Student: The target is a polymerase beta nucleotidyltransferase domain-containing protein from the Microgenomates group.

Target sequence: MSPHLQSEVTSITRQLISKYRPVKIILFGSGARNDPHANDLDFLIIKNDVPNRSLDRMRQVRSLVQKKAAADFLIMTEFELQERISLQDPFALQITQHGQLLYG

Starting antibody Fv, numbered sequentially along each chain: VH: EVQLVQSGAEVKKPGESLKISCQAFGYNFLRYKIEWIRQMPGQGLEWIGLIVPLVGITNYNENFKGQATLSADKSSSTAYLQWSSLKASDTAMYFCARSDNGVLKEHAFDYWGQGTMVTVSS VL: DVVMTQTPLSLPVTPGEPASISCTSGQSLLHSDGNTYRHWYLQKPGQSPKLLIYKVSNRASGVPDRFSGSGSGTDFTLKISRVEAEDVGVYFCSQSLQNSVTFGQGTKLEIK

Predicted complex (target, then binder):
């Protein structure tokens, strides 16, 4: 991971902690897709007191975070994540097995 | 091979400060947490706190907030524990440990430093 | 961290005999994600602790199969099916909550 991308991960993480106050922040997705000059960041944010609709959750987060790189945010409650894991959802399993826990 | 190498033993007086280093070898320092645990002579283990070196985020045992400060230097793959205003009761063996970053393996300390003995006496 | 109680505190055993160590939390505090993060460590004389069992029942790499972990709720157990001389040391359980870790006070296993 480049120093520029490391700095962006740090900035986004600190903003989320101070402004959104999540339970956990997990970085996932492709560090490998940084072979071009541009990189996407994928964050799974665990927070319990959230709107029911995923789109509303993403709007809340996007309104709070200033970023210079492309970043996608996915927000789940703790129970939503555990439910997906218990159902062996491949996406949730990949995140919990290969994701990088930044906070929580 | 994964290895955590800590700085050497220290003898301190009450009121002095402490800085212990923990240098990581044999793995990607930015992919794991570093956590700190102390062991008083002949006694059990007490968790001090953690740092996530990638982002510099720290979390502390409530009992040590305001006393312990954790930091990391990405370029040297080194974590630091600083302790302000030592007391005789802070006499202990201080360990750093690597913690698996997996969501389902939290605070599983798979590799430990050799320990740094700190003696605080007047 | 007074919520973690290990029994016994001292465990003299005859080689070849089984041993059992209990770890009890004063409260059934689940991790904020609903999981139970209970780990076991062995600290041999003059050494740093080493991970034996993680997340209740999973043996760490290189740990002999005579070590097993079990439990749920507030009560967790480490069993050694047949104690060997190399098993001497202090055994610690741990409990992880979000942003905190608590250890039991330790069990000193020694050969009679």

Tutor: All structures and effects on binding here are a model's predictions, not measurements.

Student: In the first trial, would you expect VH R31Q with VH V52R to give a stronger or weaker binder?

Tutor: Stronger, by prediction. VH Arg31 rested against target Gln100, while glutamine hydrogen-bonds to the backbone of target Ala32. VH Val52 touched target Leu102; arginine keeps that contact, lies along Leu101 and bonds to its backbone. Its long stem and polar tip plausibly suit a strand offering both greasy side chains and backbone partners. Either swap could be responsible, and both enter the working design.

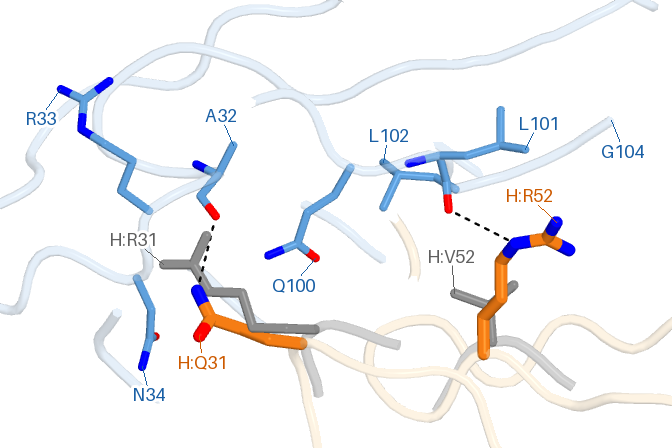
VH R31Q and V52R near target Ala32, Gln100, Leu101 and Leu102, with old side chains gray, new ones orange and target residues blue. Here and below, any dashes link polar atoms that lie close in one sampled model; the description keeps to bonds found in a majority of the models.

Student: Would VH L30M with VH R52N compromise the hold on the target?

Tutor: Yes, the model predicts a weaker hold. VH Leu30 sat against target Gln6, which methionine only grazes. VH Asn52 keeps the bond to the target's Leu101 backbone but loses arginine's packing against Leu101 and Leu102, suggesting that the bond alone is not enough.

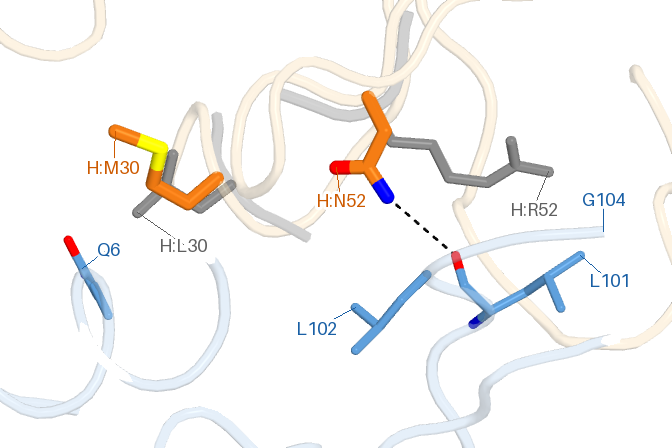
VH R52N and L30M near target Gln6, Leu101 and Leu102.

Student: Do VH L54W and VH V103I improve or worsen predicted binding?

Tutor: They worsen it. Tryptophan keeps VH Leu54's contacts with target Gln6, Val9 and Thr10, adding Met1, Leu27 and a bond to the Gln6 backbone. VH Ile103 adds target Ile95 to valine's Ile26 and Thr96. The larger side chains touch more, so the contacts don't explain the decline.

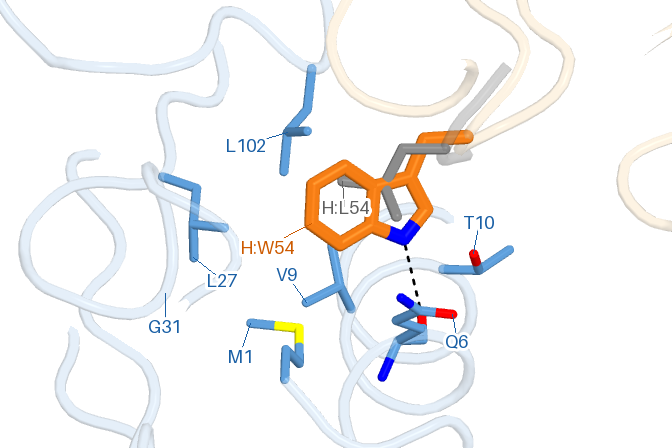
VH L54W among target Met1, Gln6, Val9, Thr10 and Leu27.

Student: Is the variant with VH N28R and VH V55I an improvement over the working design?

Tutor: No, it is predicted to be a large step backward. VH position 28 only brushes target Asn34 either way. VH Ile55 adds target Thr10 and Arg14 to valine's Leu102 contact, but VH Leu54 loses its bond to Thr10, and VH Asn101 a bond to target Leu101. The extra bulk may displace its neighbours.

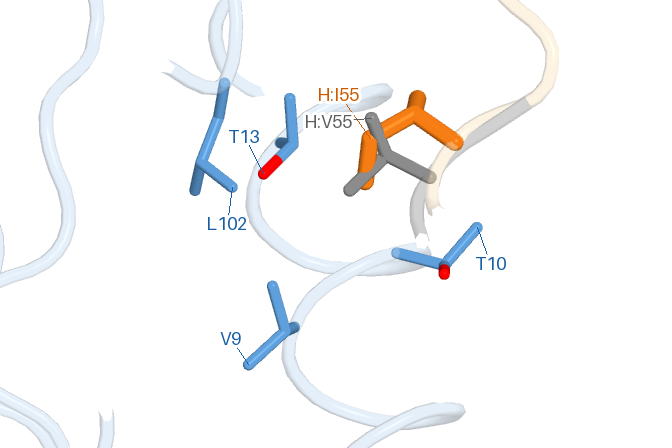
VH V55I beside target Val9, Thr10, Thr13 and Leu102.

Student: Would VH L30I with VL L97S make a stronger or weaker binder?

Tutor: Stronger, the model says. VH Ile30 meets target Gln6 as leucine did, and VL position 97 has no steady contact before or after. Nearby, VL Gln98 gains target Leu101 and VL Asn99 bonds to the backbone of target Gly104, so the benefit may be indirect. Both swaps are carried forward.

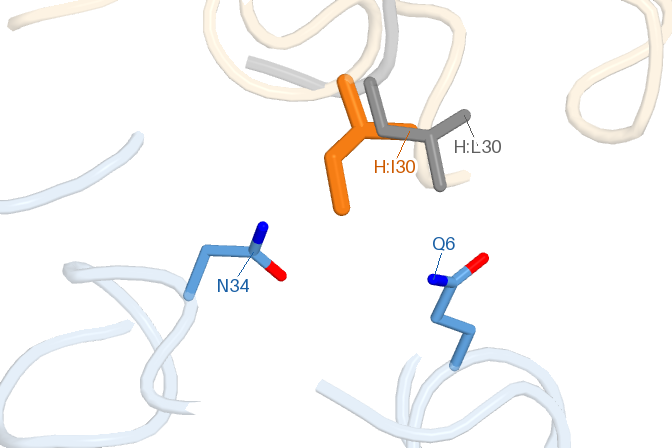
VH L30I near target Gln6 and Asn34.

Student: Are VH G102I and VL N99L likely to loosen the hold?

Tutor: Yes, considerably, in the prediction. VH Gly102 hardly reached target Gly99, whereas isoleucine leans on Gln97 and His98. VL Leu99 still touches target Gly104, but its nonpolar side chain cannot make asparagine's hydrogen bond, and VL Gln98 loses target Leu101. Those losses may outweigh the new packing.

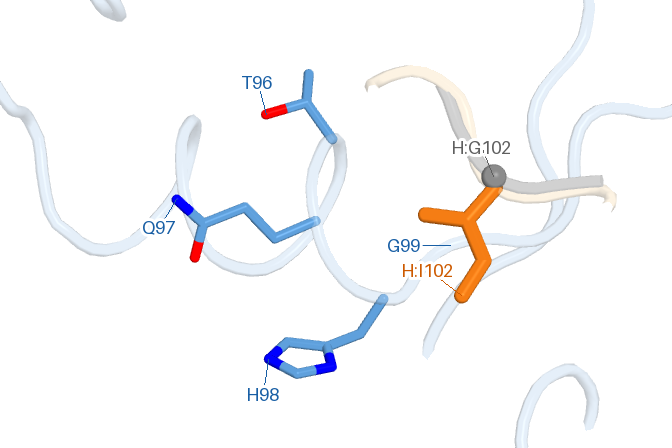
VH G102I beside target Gln97, His98 and Gly99.

Student: What do VH Q31Y, N101L and L104N do to binding?

Tutor: They are predicted to worsen it greatly. VH Tyr31 trades target Ala32 for bonds to Met1 and Asn34. VH Leu101 keeps the main-chain pairing with target Leu101 and touches Gln100, but lacks asparagine's side-chain bond. VH Asn104 still touches target Thr96, yet loses leucine's backbone pairing there and its Ile85 contact. CDR-H3 may need those bonds, though no swap is isolated.

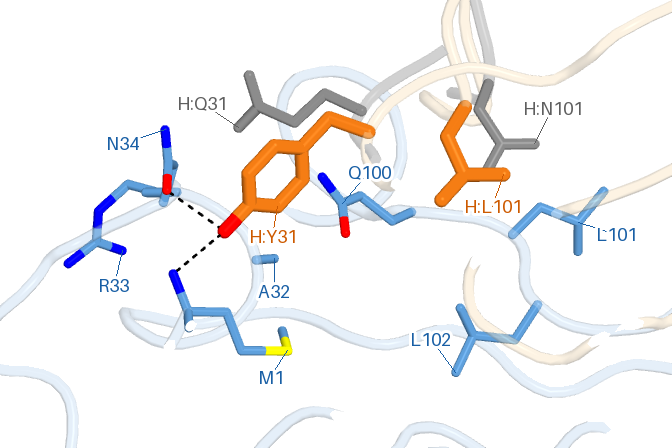
VH Q31Y and N101L near target Met1, Ala32, Asn34, Gln100 and Leu101.

Student: Do VH G102I, VL N99L and VL V101T together beat the working design?

Tutor: Yes, they are a predicted improvement. Again VH Ile102 reaches target Gln97 and His98, and VL Leu99 replaces a bond to Gly104 with packing. Now VH Arg52 moves its bond from target Leu101 to the Gly104 backbone, and VH Gln31 bonds to Gln100.

Only VL V101T separates this from the sixth trial, so it makes the difference in this setting. Neither valine nor threonine there has steady target contact; perhaps the swap changes how CDR-L3 sits. All three join the working design.

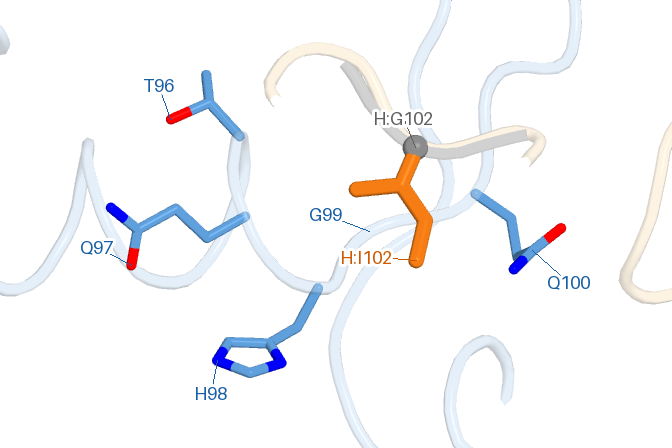
VH G102I beside target Thr96, Gln97, His98 and Gln100.

Student: Stronger or weaker with VH V55H, N101R and I102N?

Tutor: Much weaker by prediction, and the model cannot place the antibody reliably. VH Val55 fitted against target Thr13 and Leu102, VH Asn101 bonded to Gln100 and Leu101, and VH Ile102 covered Gln97 and His98. Larger residues at the first two sites might not fit, but there are no trustworthy new contacts to check.

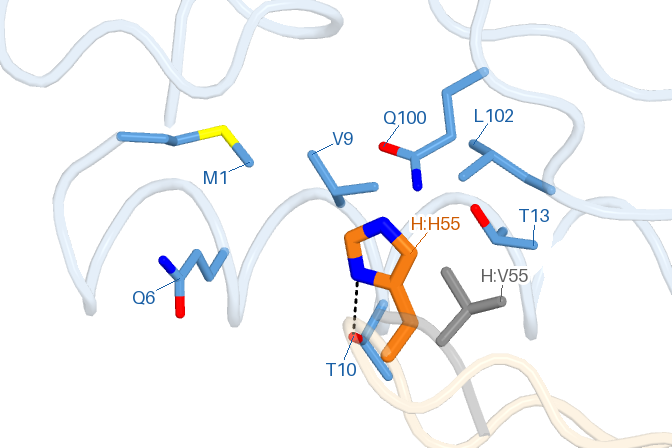
VH V55H near target Val9, Thr10, Thr13 and Leu102.

Student: Would VH L54I with VH V55I put the hold at risk?

Tutor: Yes, the expected loss is large. VH Ile54 keeps the backbone bond to target Thr10 but leaves Gln6 and Val9 for Leu102. VH Ile55 adds target Val9 and Thr10, while VH Arg52 loses Leu102 and VH Ile57 loses Ile17. Shape seems to matter in CDR-H2 even when the chemistry stays hydrophobic.

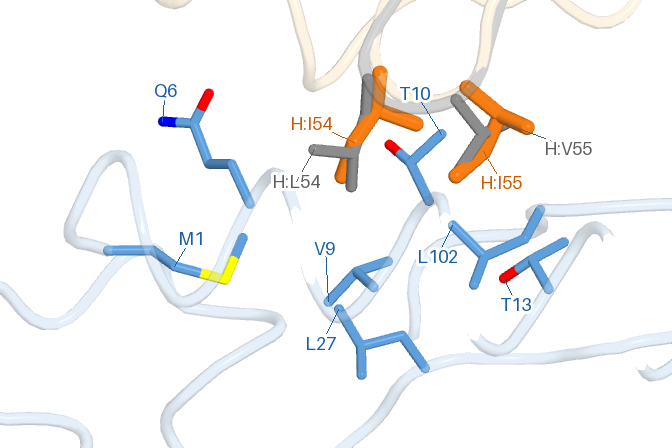
VH V55I and L54I near target Gln6, Val9, Thr10, Thr13 and Leu102.

Student: Do VH Q31A and VH L54I help or hurt?

Tutor: They hurt predicted binding badly, leaving the docking uncertain. Alanine has little side chain to replace VH Gln31's packing against target Gln100, and isoleucine, branching nearer the backbone, may again miss VH Leu54's partners, target Gln6 and Val9.

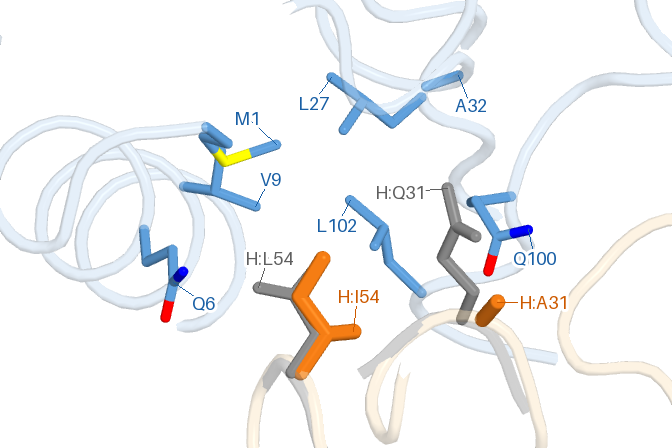
VH L54I and Q31A, overlaid on the earlier pose, near target Gln6, Val9 and Gln100.

Student: Is a variant with VH N28M, VH V55H and VL L99S a step forward?

Tutor: No, it is computed to be far worse, with no dependable binding position. VH Asn28 only skimmed target Asn34, while VL Leu99 lay against Gly104. Histidine may be too bulky or polar for VH Val55's place by target Thr13 and Leu102, though it never appears alone.

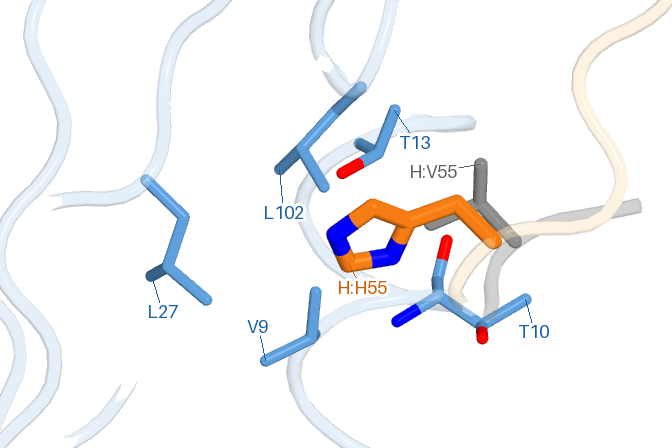
VH V55H, overlaid on the earlier pose, near target Thr13 and Leu102.

Student: Would VH I30V, Q31L and L54M bind more strongly or more weakly?

Tutor: Far more weakly, the model suggests, and it settles on no clear arrangement. VH Ile30 and Leu54 both met target Gln6, and VH Gln31 met Gln100. A shorter valine and a floppier methionine could loosen the Gln6 patch, while leucine removes a polar group near Gln100.

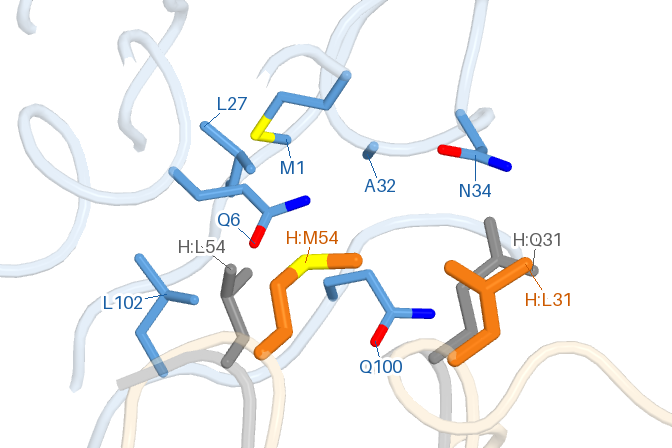
VH L54M and Q31L, overlaid on the earlier pose, near target Gln6 and Gln100.

Student: Would the hold suffer with VH I30L, R52P and V55D?

Tutor: Yes, severely by prediction, with no convincing complex. Leucine at VH 30 has met target Gln6 before, so I suspect the others. Proline cannot reproduce VH Arg52's reach to target Leu101, Leu102 and Gly104, and aspartate puts a charge where VH Val55 met the greasy Leu102.

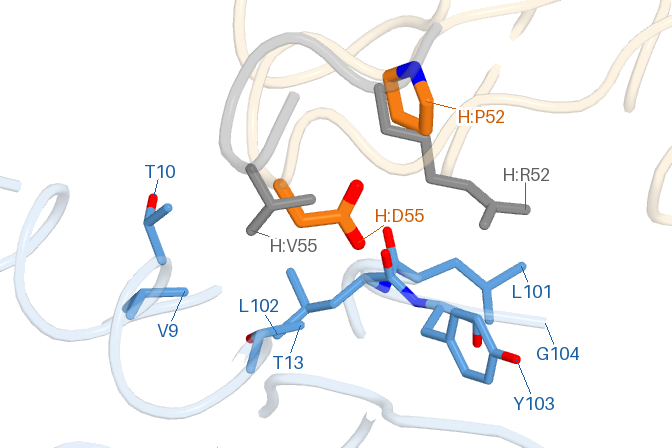
VH V55D and R52P, overlaid on the earlier pose, near target Thr13, Leu101, Leu102 and Gly104.

Student: Is binding better or worse with VH R52K and VH I102N?

Tutor: Worse, as modelled. VH Lys52 bonds to the target's Leu101 backbone but gives up arginine's leucine packing and Gly104 bond. VH Asn102 keeps target Gln97 and bonds to the Gly99 backbone, but loses His98. VH Gln31 and Asn101 also lose their bonds to target Gln100. Positive charge alone seems not to replace arginine.

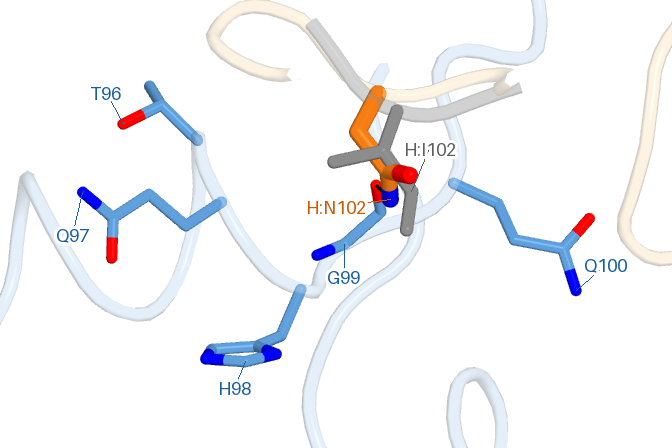
VH I102N beside target Gln97, His98 and Gly99.

Student: Do VH N28V, VH R52L and VL L99A improve on the working design?

Tutor: No, the prediction is much poorer and the placement unresolved. VH Asn28 had little contact to lose. Leucine cannot supply VH Arg52's bond to target Gly104, and alanine shortens VL Leu99, which touched that same residue, so this end of the interface may lose its support.

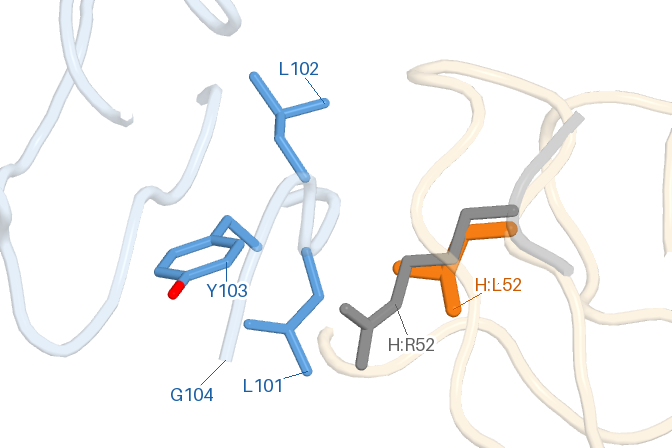
VH R52L, overlaid on the earlier pose, near target Leu101, Leu102 and Gly104.

Student: Would you call VH I30Y with VH I57S stronger or weaker?

Tutor: Much weaker, according to the model. VH Tyr30 still meets target Gln6. VH Ser57 keeps target Tyr103 and bonds to the Leu102 backbone, but loses isoleucine's contact with Ile17. The bonds from VH Gln31 and Asn101 to target Gln100 also go. A new hydrogen bond apparently does not repay those losses.

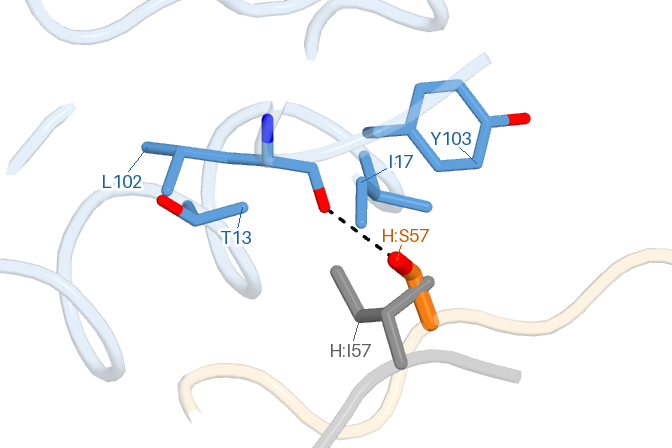
VH I57S near target Ile17, Leu102 and Tyr103.

Student: Could VH V55Y with VH N101Y undermine the hold?

Tutor: Yes, the predicted drop is large, and no reliable docking emerges. The rings may crowd both VH Val55's space by target Thr13 and Leu102 and VH Asn101's bonds to target Gln100 and Leu101.

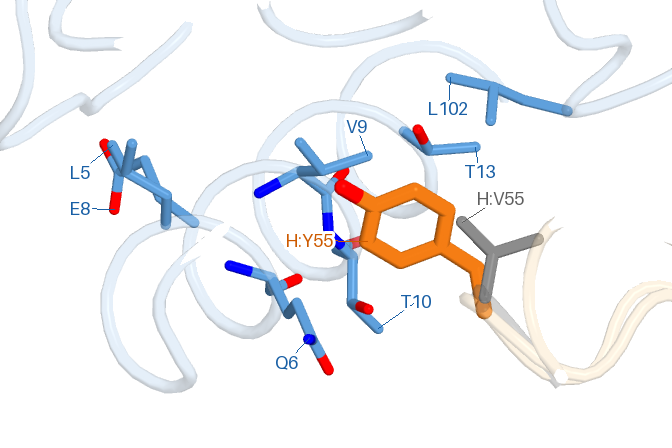
VH V55Y, overlaid on the earlier pose, near target Val9, Thr10, Thr13 and Leu102.

Student: Which design comes out best overall?

Tutor: The one from the eighth trial, predicted to bind far better than the start, with a confidently modelled interface. It carries VH L30I, R31Q, V52R and G102I, plus VL L97S, N99L and V101T.

Final sequence: VH: EVQLVQSGAEVKKPGESLKISCQAFGYNFIQYKIEWIRQMPGQGLEWIGLIRPLVGITNYNENFKGQATLSADKSSSTAYLQWSSLKASDTAMYFCARSDNIVLKEHAFDYWGQGTMVTVSS VL: DVVMTQTPLSLPVTPGEPASISCTSGQSLLHSDGNTYRHWYLQKPGQSPKLLIYKVSNRASGVPDRFSGSGSGTDFTLKISRVEAEDVGVYFCSQSSQLSTTFGQGTKLEIK

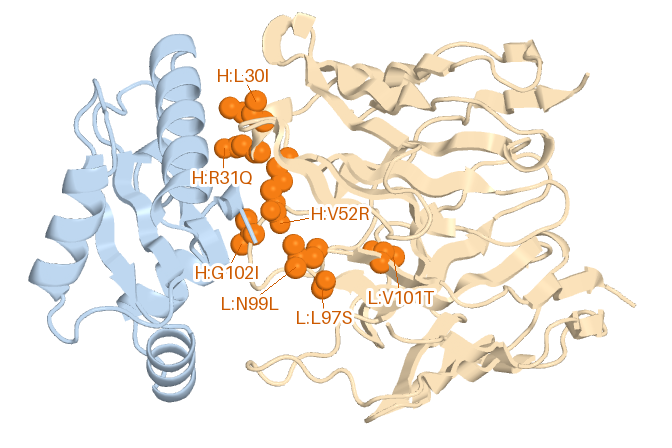
The final complex, with the target pale blue, the binder pale orange and side chains that differ from the start as orange spheres.

Student: So what does this target want from a binder?

Tutor: The predictions favor backbone hydrogen bonds along the target's end, from Thr96 to Gly104, with hydrophobic contacts around them. VH Arg52 provides both, through a long stem and a polar tip. VH Asn101 offers a compact amide for target Gln100 and Leu101, and VH Gln31 also meets Gln100. Aliphatic VH Ile102, Val103 and Leu104 cover target Ile26 and Thr96 to His98. VL Gln98 and Leu99 meet target Leu101 and Gly104, with the VH Ile102 and VL Leu99 pair favored only alongside VL Thr101.

Against the target helix from Gln6 to Ile17, they favor closely sized aliphatic side chains: VH Ile30, Leu54, Val55 and Ile57. They disfavor larger or charged residues at VH 55, reshaping VH Leu54, replacing VH Arg52 or Asn101, and trading packing for a lone hydrogen bond. Because swaps always come in groups, these preferences are inferences, and extra contacts alone do not promise better predicted binding.